# Minibinder design against a Glomeromycetes peptidase A2 domain-containing protein

A tryptophan close to the C-terminus marks this site on a peptidase A2 domain-containing protein from Glomeromycetes. Nearby runs a β-strand carrying a glutamate, a tyrosine, a glycine and two isoleucines. All structures here are computed, and every effect on binding is a call made from a predicted interface, not a measurement.

Target sequence: MPEDANTDYFGPIDDNYFPNMYDVLLTDVNSKDLHEEISELLKAKYLSYSPASEFKEVYGIIYGKHNRIFVSLPVKVKRQAKNVHFLVDTGSPSTYICEEVYESLKATIRNTSSPRSVLINNKATHVFLPPVNSHFTGVNVLEWII

Starting minibinder, 80 residues: QDIARAVFFPDSMILKIVFDDGSVIFLKIPSSDPEIRERLLKLFASHSSLRPDDDSDDFKYVVNSGGASLSDFLKKFFKN

Structure prediction before any mutation:
């Protein structure tokens, strides 16, 4: 919870509720997989220039023994749009973009507790860095927005 | 945006998800895993309001939804 005005309420809260407390154990996926096997399966090279800032038809795969959903979407901060592979996780409280993506976009990183606005598939989206001690620091996570 | 419908193409092992705004996601399912294929077929077949019409020359199964219930439907397919 943003520490603004009301600090008295703390009902039962899922440990994954706050962006900096979320974690997912990814023993079967890391940044190398994003660059290699996941890029092959998606037919899109991770962190290459995207031909567009928005796709109406998005391509994804079901990957690994835990049936993880990965999609490739263009991410843009300033002038460059890059192909970014996201794990889709309906249980995630937020959308996360890892440091490698910011480095590729030549964008600065302020800190892990503050959201930043980026364009994902041409939609302004508030995103966080994966928490420092999480098990997915090299992977991007897209909350399922329905 | 809500999911308007899901379409499963068992011959190509593609799951197509159509959203209310007209955007589309295509998910390639591992064709080498028969358990996933059978789970998808069972899931689509077991929903009577979502069962595709028989043999209209379509090699696909169609599930229509008016909202978030389709998201819950897909979660049942993708276990923890």
């Amino acid at each position: 919870m943003p520490e603004d005005a009301n600090t008295d309420y703390f009902g039962p809260i899922d440990d994954n509720y706050f962006p900096n407390m979320y974690d997912v154990l990814l023993t079967d996926v890391n940044s190398k997989d994003l660059h290699e096997e996941i890029s092959e399966l998606l037919k899109a090279k991770y962190l290459s220039y995207s031909p567009a800032s928005e796709f109406k038809e998005v391509y994804g795969i079901i990957y690994g023994k835990h049936n993880r959903i990965f999609v490739s979407l263009p991410v843009k901060v300033k002038r460059q749009a890059k192909n970014v592979h996201f794990l889709v996780d309906t249980g995630s409280p937020s959308t996360y973009i890892c440091e490698e993506v910011y480095e590729s976009l030549k964008a600065t990183i302020r800190n892990t507790s503050s959201p930043r606005s980026v364009l994902i598939n041409n939609k302004a989206t508030h995103v966080f860095l994966p928490p420092v001690n999480s098990h997915f620091t090299g992977v991007n996570v897209l909350e399922w927005i329905i | 945006q809500d999911i308007a419908r899901a379409v499963f193409f068992p011959d190509s092992m593609i799951l197509k998800i159509v959203f209310d705004d007209g955007s589309v996601i295509f998910l390639k399912i591992p064709s080498s895993d028969p358990e996933i294929r059978e789970r998808l077929l069972k899931l689509f077949a077991s929903h009577s309001s979502l069962r595709p019409d028989d043999d209209s020359d379509d090699f696909k199964y169609v599930v229509n939804s008016g909202g978030a219930s389709l998201s819950d439907f897909l979660k049942k397919f993708f276990k923890n």

The binder's third strand pairs with target residues K56 to I62, while F78 in its second helix rests on target I62 and I69. Each design is made from, and compared with, the template: the best design up to that point.

## The paired strand

Binding-wise, the L27→N/K28→E variant is predicted to be severely impaired. In the template, L27 packs against target G60 and I69, and the backbone of K28 hydrogen-bonds to target G60 and I62. The variant finds no reliable placement on the target. Putting a polar amide on that nonpolar patch is a plausible cause, though the mutations are not separated.

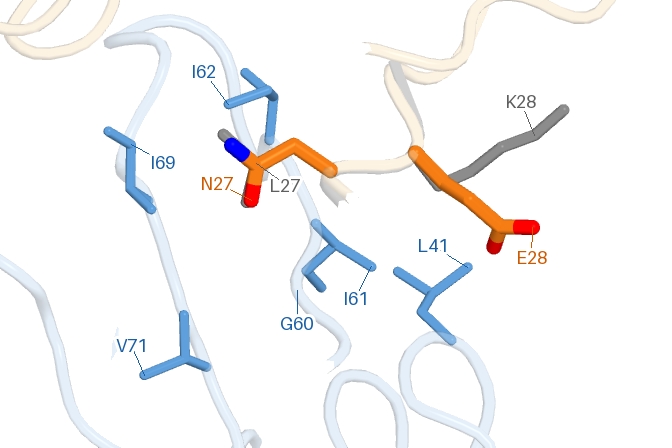
L27→N/K28→E laid onto the template's pose near target G60, I62 and I69, with old side chains gray, new ones orange and target residues blue. These views use one predicted model apiece and draw its polar contacts as dashes; a bond that most other predictions lack is treated as absent in the text.

F26→N/K28→E probably leaves the binder holding the target less tightly. Both positions keep their backbone hydrogen bonds, but where F26 lies against target E57 and Y59, the smaller N26 packs only on Y59. Since K28→E is compatible with strand pairing here, L27→N is the likelier cause of the previous design's lost pose.

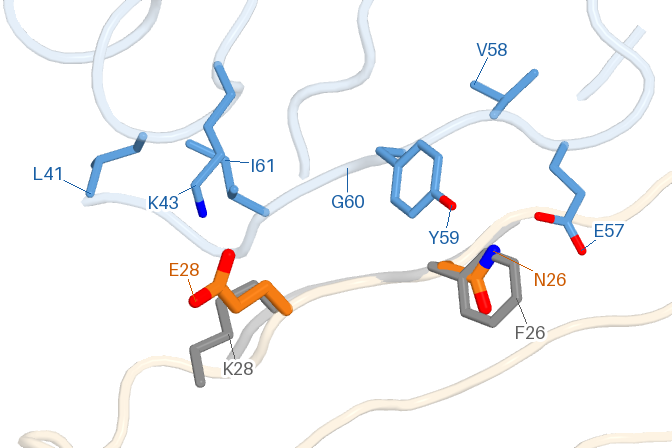
F26→N/K28→E beside target E57, Y59 and G60.

Modelled with the target, the F26→H/F77→W variant is seemingly a stronger binder, and it becomes the template. Histidine keeps a flat ring against target E57 and Y59 and adds a hydrogen bond to E57, which phenylalanine's side chain cannot make. Neither residue at 77 makes steady contact, so H26 is the likelier contributor. Elsewhere, binder I25 and L74 gain packing on target I145 and I69 respectively, while binder D21 loses its salt bridge to target K123.

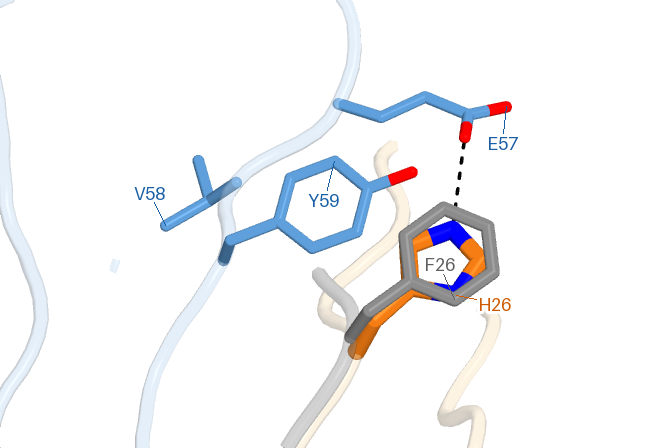
F26→H with target E57, V58 and Y59.

## The second helix and the strand beside it

W77→R/F78→R is expected to weaken binding. R77 newly reaches target N67, and R78 trades phenylalanine's packing on target I62 and I69 for a salt bridge to target D89. The binder shifts, and its L70 comes off target W144. The charge pair apparently does not repay the lost hydrophobic contact.

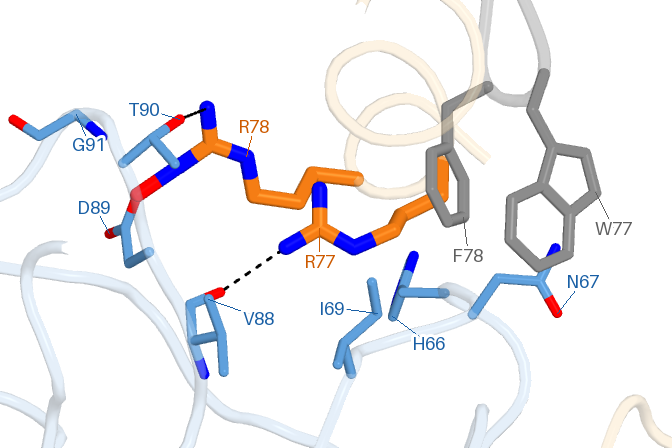
W77→R/F78→R near target N67, I69 and D89, with the old binder laid onto the new pose.

For V24→F/I25→N/H26→E/L70→V, predicted binding is much poorer, and no dependable pose emerges. In the template, V24 packs on target E57, I25 on I145, H26 on E57 and Y59, and L70 on W144. A glutamate at 26 could repel target E57, and an asparagine at 25 removes a hydrophobic contact, but no single mutation can be blamed.

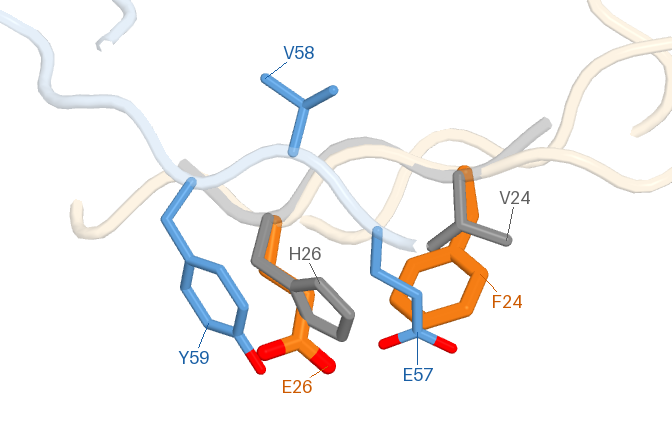
V24→F and H26→E laid onto the template's pose beside target E57, V58 and Y59.

With Q1→N/H26→N/L74→G/F78→I, the binder probably grips the target far less tightly. N26 still hydrogen-bonds to target E57 but no longer packs against it. Position 1 leaves target W144, G74 loses leucine's contact with target I69, and I78 touches target I62 and N67 instead of I62 and I69. Glycine may also destabilize the helix. A hydrogen bond at 26 is evidently not enough to offset these changes.

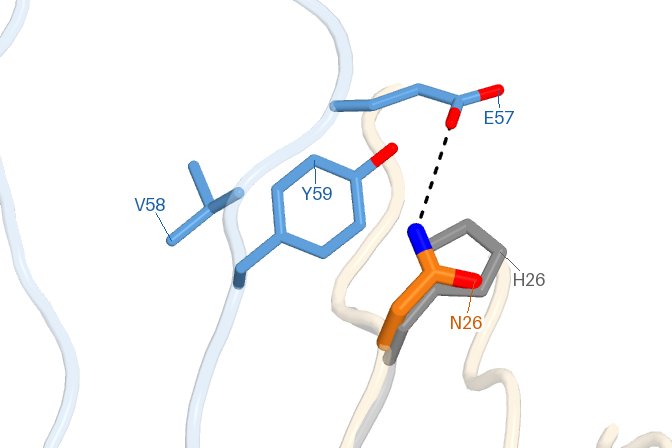
H26→N with target E57, V58 and Y59.

## The start of the strand

The D11→A/V24→I variant appears in the model to be a stronger binder and takes over as the template. Position 11 has no stable target contact before or after. Like valine, I24 packs on target E57 and pairs with the backbone of V58, and its extra carbon may fit a little more snugly. Binder L70 and L74 actually lose their packing on target W144 and I69, so the contacts do not explain the gain.

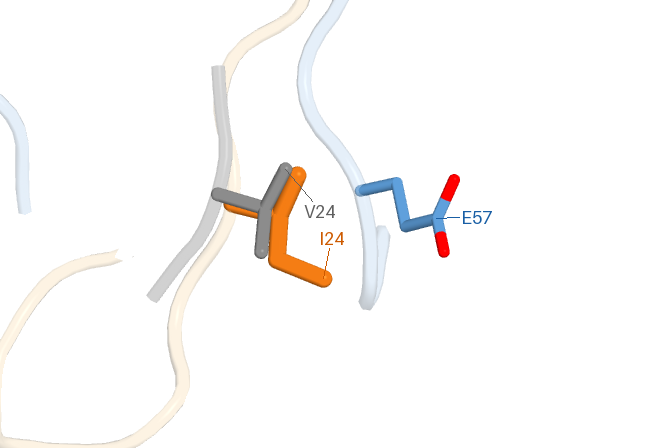
V24→I against target E57.

Q1→M/I24→K/W77→M/N80→L is expected to weaken binding sharply. K24 keeps isoleucine's contacts but forms no salt bridge with target E57, and position 1 stays marginal. In this template W77 packs on target I62, and N80 hydrogen-bonds to target V88 and D89. M77 and L80 give up those contacts, the pose moves, and binder F78 leaves target I69, so the damage may lie largely at the helix end.

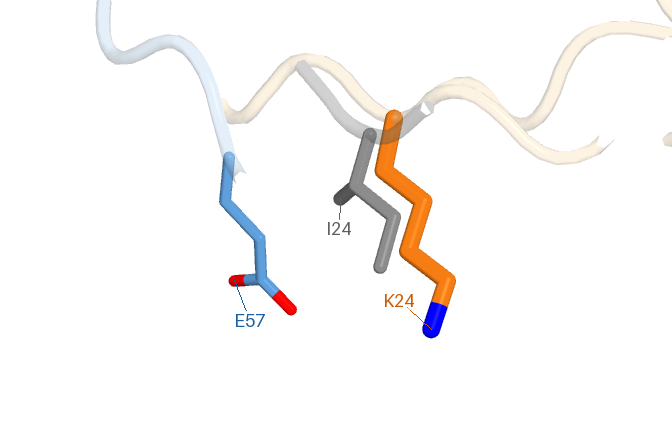
I24→K against target E57.

Predicted binding is also impaired for Q1→R/S23→D/I24→V/H26→L. R1 gains backbone pairing with target I145 but brings a positive charge close to target K123. D23 forms a salt bridge to that lysine, yet sits near the like-charged target E54. V24 keeps its contacts, and L26 packs on target E57 and Y59 without histidine's side-chain hydrogen bond. Either that loss or the repulsions could outweigh the new bonds.

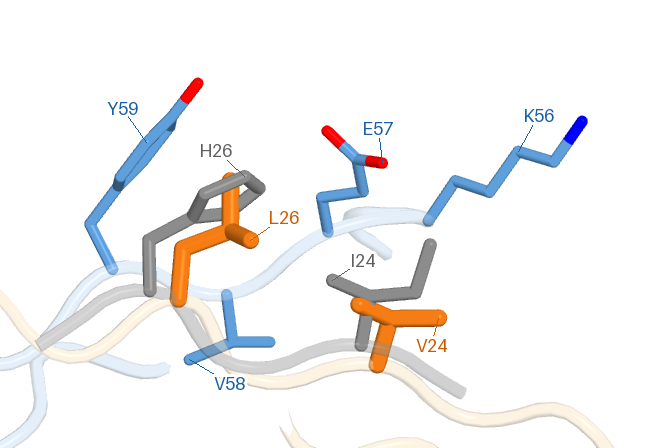
I24→V and H26→L beside target K56, E57, V58 and Y59.

## The flanking loops and the C-terminus

P30→L/F78→L probably leaves the binder holding the target about as tightly as before, and the template stays. P30 only packs on target I62. L30 reaches target L41 and I61 and, having the backbone NH that proline lacks, extends the pairing to I62 and G64. Meanwhile L78 touches only target I62, giving up F78's contacts with I69, V88, T90 and W144. A gain at 30 may be cancelling a loss at 78.

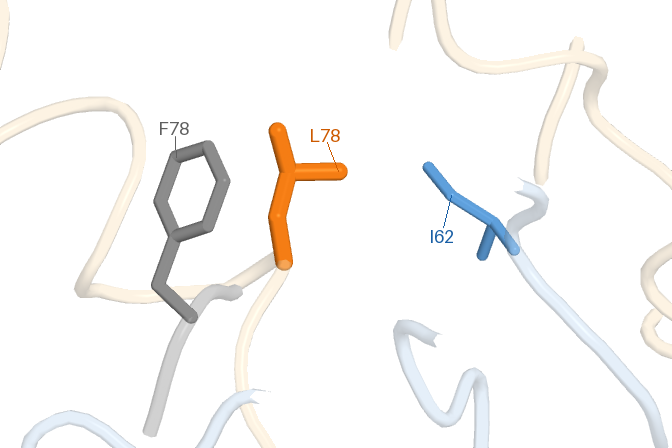
F78→L near target I62, with the old binder laid onto the new pose.

In the modelled complex, the S23→T/S31→P variant seems no different as a binder, and it is not carried forward. Position 23 swaps a glancing contact with target I146 for equally light ones with K56 and V58, and position 31 has no steady contact either way. Both look peripheral. New contacts from binder K75 and N80 bring no evident benefit.

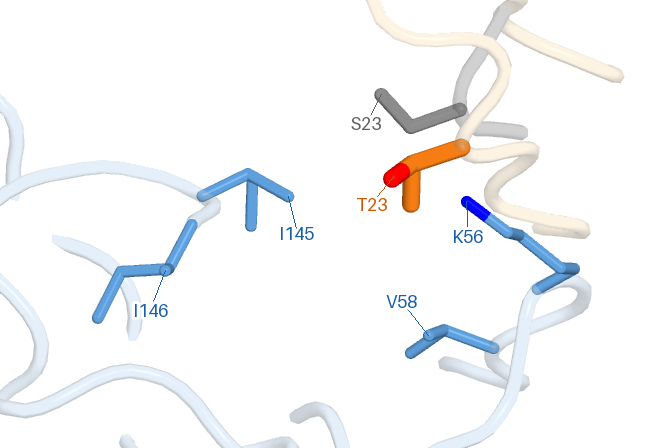
S23→T near target K56, V58, I145 and I146.

Q1→R/P30→N/D33→N/F78→Y is expected to reduce binding. N30 pairs with the backbone of target I62 and touches L41, but does not pack on I61 as leucine does. N33 loses aspartate's hydrogen bond to target N67, and R1 only grazes the target's C-terminus. Y78 moves from the patch around target I69 to N67, perhaps because its hydroxyl suits a more polar setting.

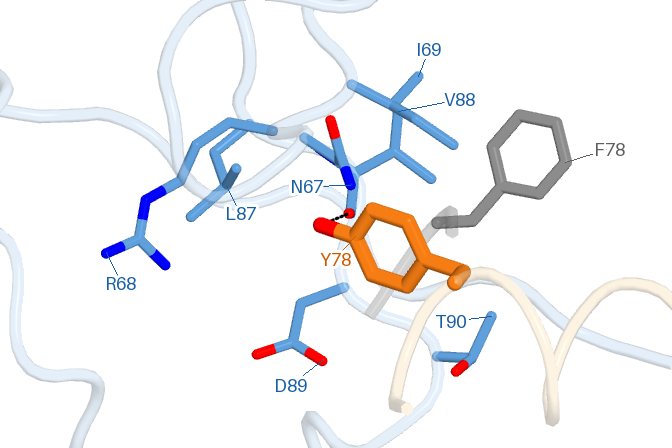
F78→Y near target N67, I69, V88 and T90, with the old binder laid onto the new pose.

Binding-wise, I24→F/N80→E is predicted to be badly impaired. F24 still touches target E57 but loses the backbone bond to V58. E80 gives up asparagine's bonds to target V88 and D89, possibly repelled by the aspartate. The binder shifts, and its K28 and P30 both release target I62. A bulky ring at 24 may disturb the pairing, although the mutation at 80 could also drive the movement.

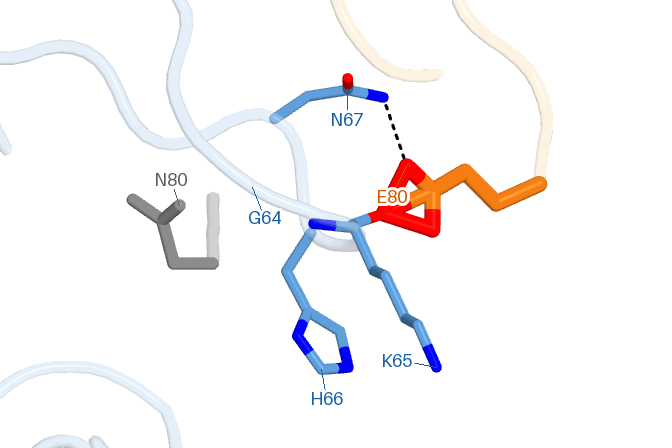
N80→E near target G64, K65, H66 and N67, with the old binder laid onto the new pose.

## The hydrophobic face along the strand

I25→L/L27→V probably loosens the binder's hold on the target. L25 keeps target V58 but loses I145. The shorter V27 contacts target I62 and I69 instead of G60 and I69, and binder K28 loses its backbone bond to I62. Both mutations are conservative, which suggests that shape matters here as well as hydrophobicity.

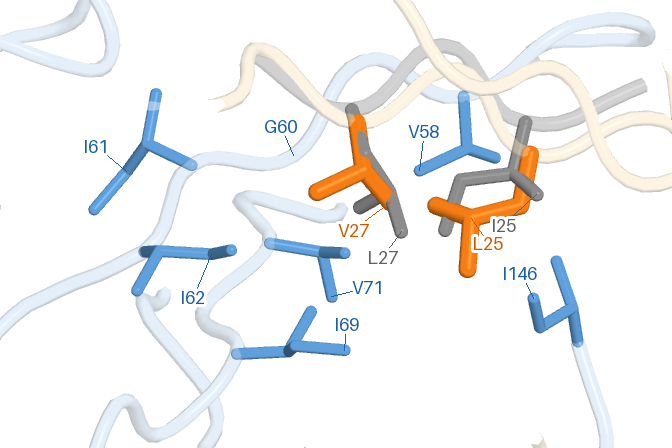
I25→L/L27→V among target V58, G60, I62 and I69.

The P30→L/G67→E/S71→T/K75→R variant is modelled as an apparently stronger binder and becomes the template. L30 again packs on target L41 and I61 and pairs with the backbone of I62, this time with F78 retained. Binder E67 makes no steady contact, T71 only brushes target W144, and R75, like lysine, only brushes target T90. The contacts point to L30, though it is never tested alone.

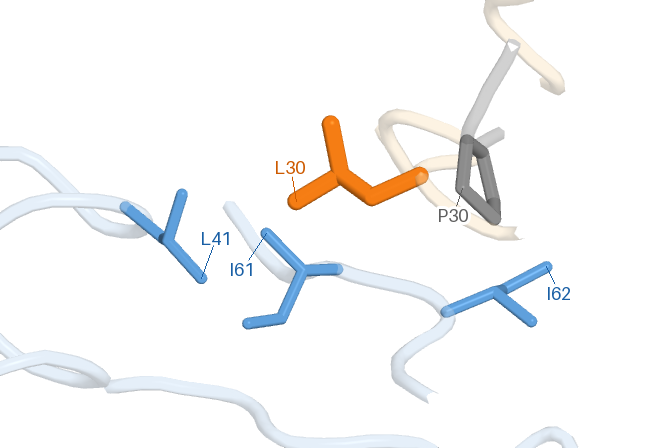
P30→L with target L41, I61 and I62.

I25→V/L27→R/L74→I/F78→Y is expected to weaken binding drastically, and the variant cannot be placed with confidence. In the template, I25 packs on target I145, L27 on G60 and I62, and F78 on I69, while L74 makes no steady contact. Arginine at 27 would put a charge on a nonpolar surface, echoing the asparagine tried there, but the mutations at 25 and 78 may contribute.

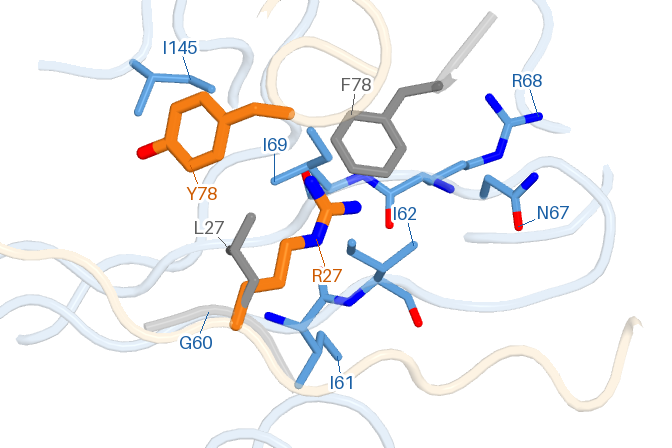
L27→R and F78→Y laid onto the template's pose near target G60, I62 and I69.

For I29→L/L30→M, predicted binding is essentially unchanged, so the template stands. L29 packs on target I62 as isoleucine does, and M30 reproduces leucine's packing on target L41 and I61 and its backbone bond to I62. Binder F78 gains hydrogen bonds to target T90 without a clear payoff. This end of the strand seems to accept similar hydrophobic side chains.

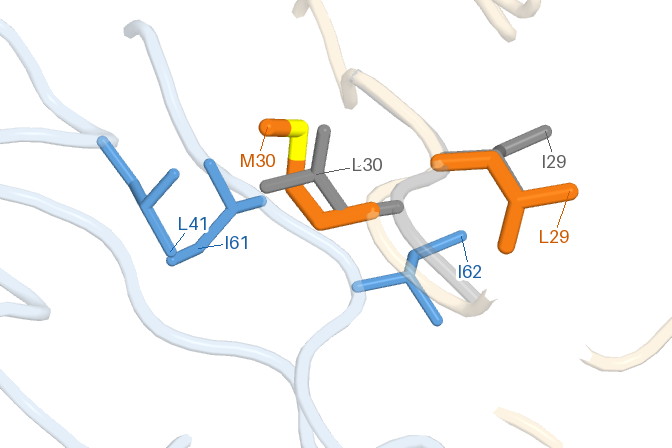
I29→L/L30→M with target L41, I61 and I62.

## The interface as a whole

The best design carries D11→A/V24→I/F26→H/P30→L/G67→E/S71→T/K75→R/F77→W. It is predicted to bind far better than the starting design, with a confidently modelled interface.

Final sequence: QDIARAVFFPASMILKIVFDDGSIIHLKILSSDPEIRERLLKLFASHSSLRPDDDSDDFKYVVNSGEASLTDFLRKWFKN

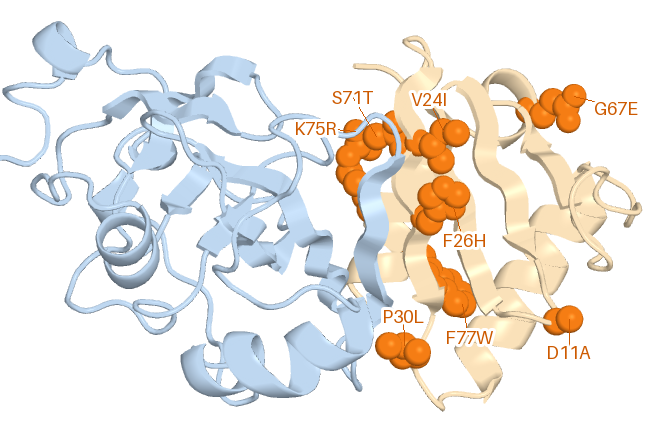
The final complex, with the target pale blue, the binder pale orange and side chains that differ from the start shown as orange spheres.

The predictions favor a binder strand whose positions 24, 26, 28 and 30 pair with the backbone of target K56 to I62. Along it, they favor isoleucine at 24 against target E57, and histidine at 26, which both packs on target Y59 and hydrogen-bonds to E57. Position 30 does best with leucine or methionine, offering a backbone NH and a hydrophobic reach to target L41 and I61.

The remaining contacts are mostly nonpolar: F19 and I25 on target I145, L27 on G60 and I62, isoleucine or leucine at 29 on I62, I36 on N67, and F78 on I69.

Because the mutations come in groups, the cautions are inferences. The predictions disfavor polar or charged side chains at 27, a bulky ring at 24, replacing the ring at 26 with an amide or acid, and arginine or tyrosine at 78. Salt bridges at the rim show no sign of making up for lost strand pairing or hydrophobic packing.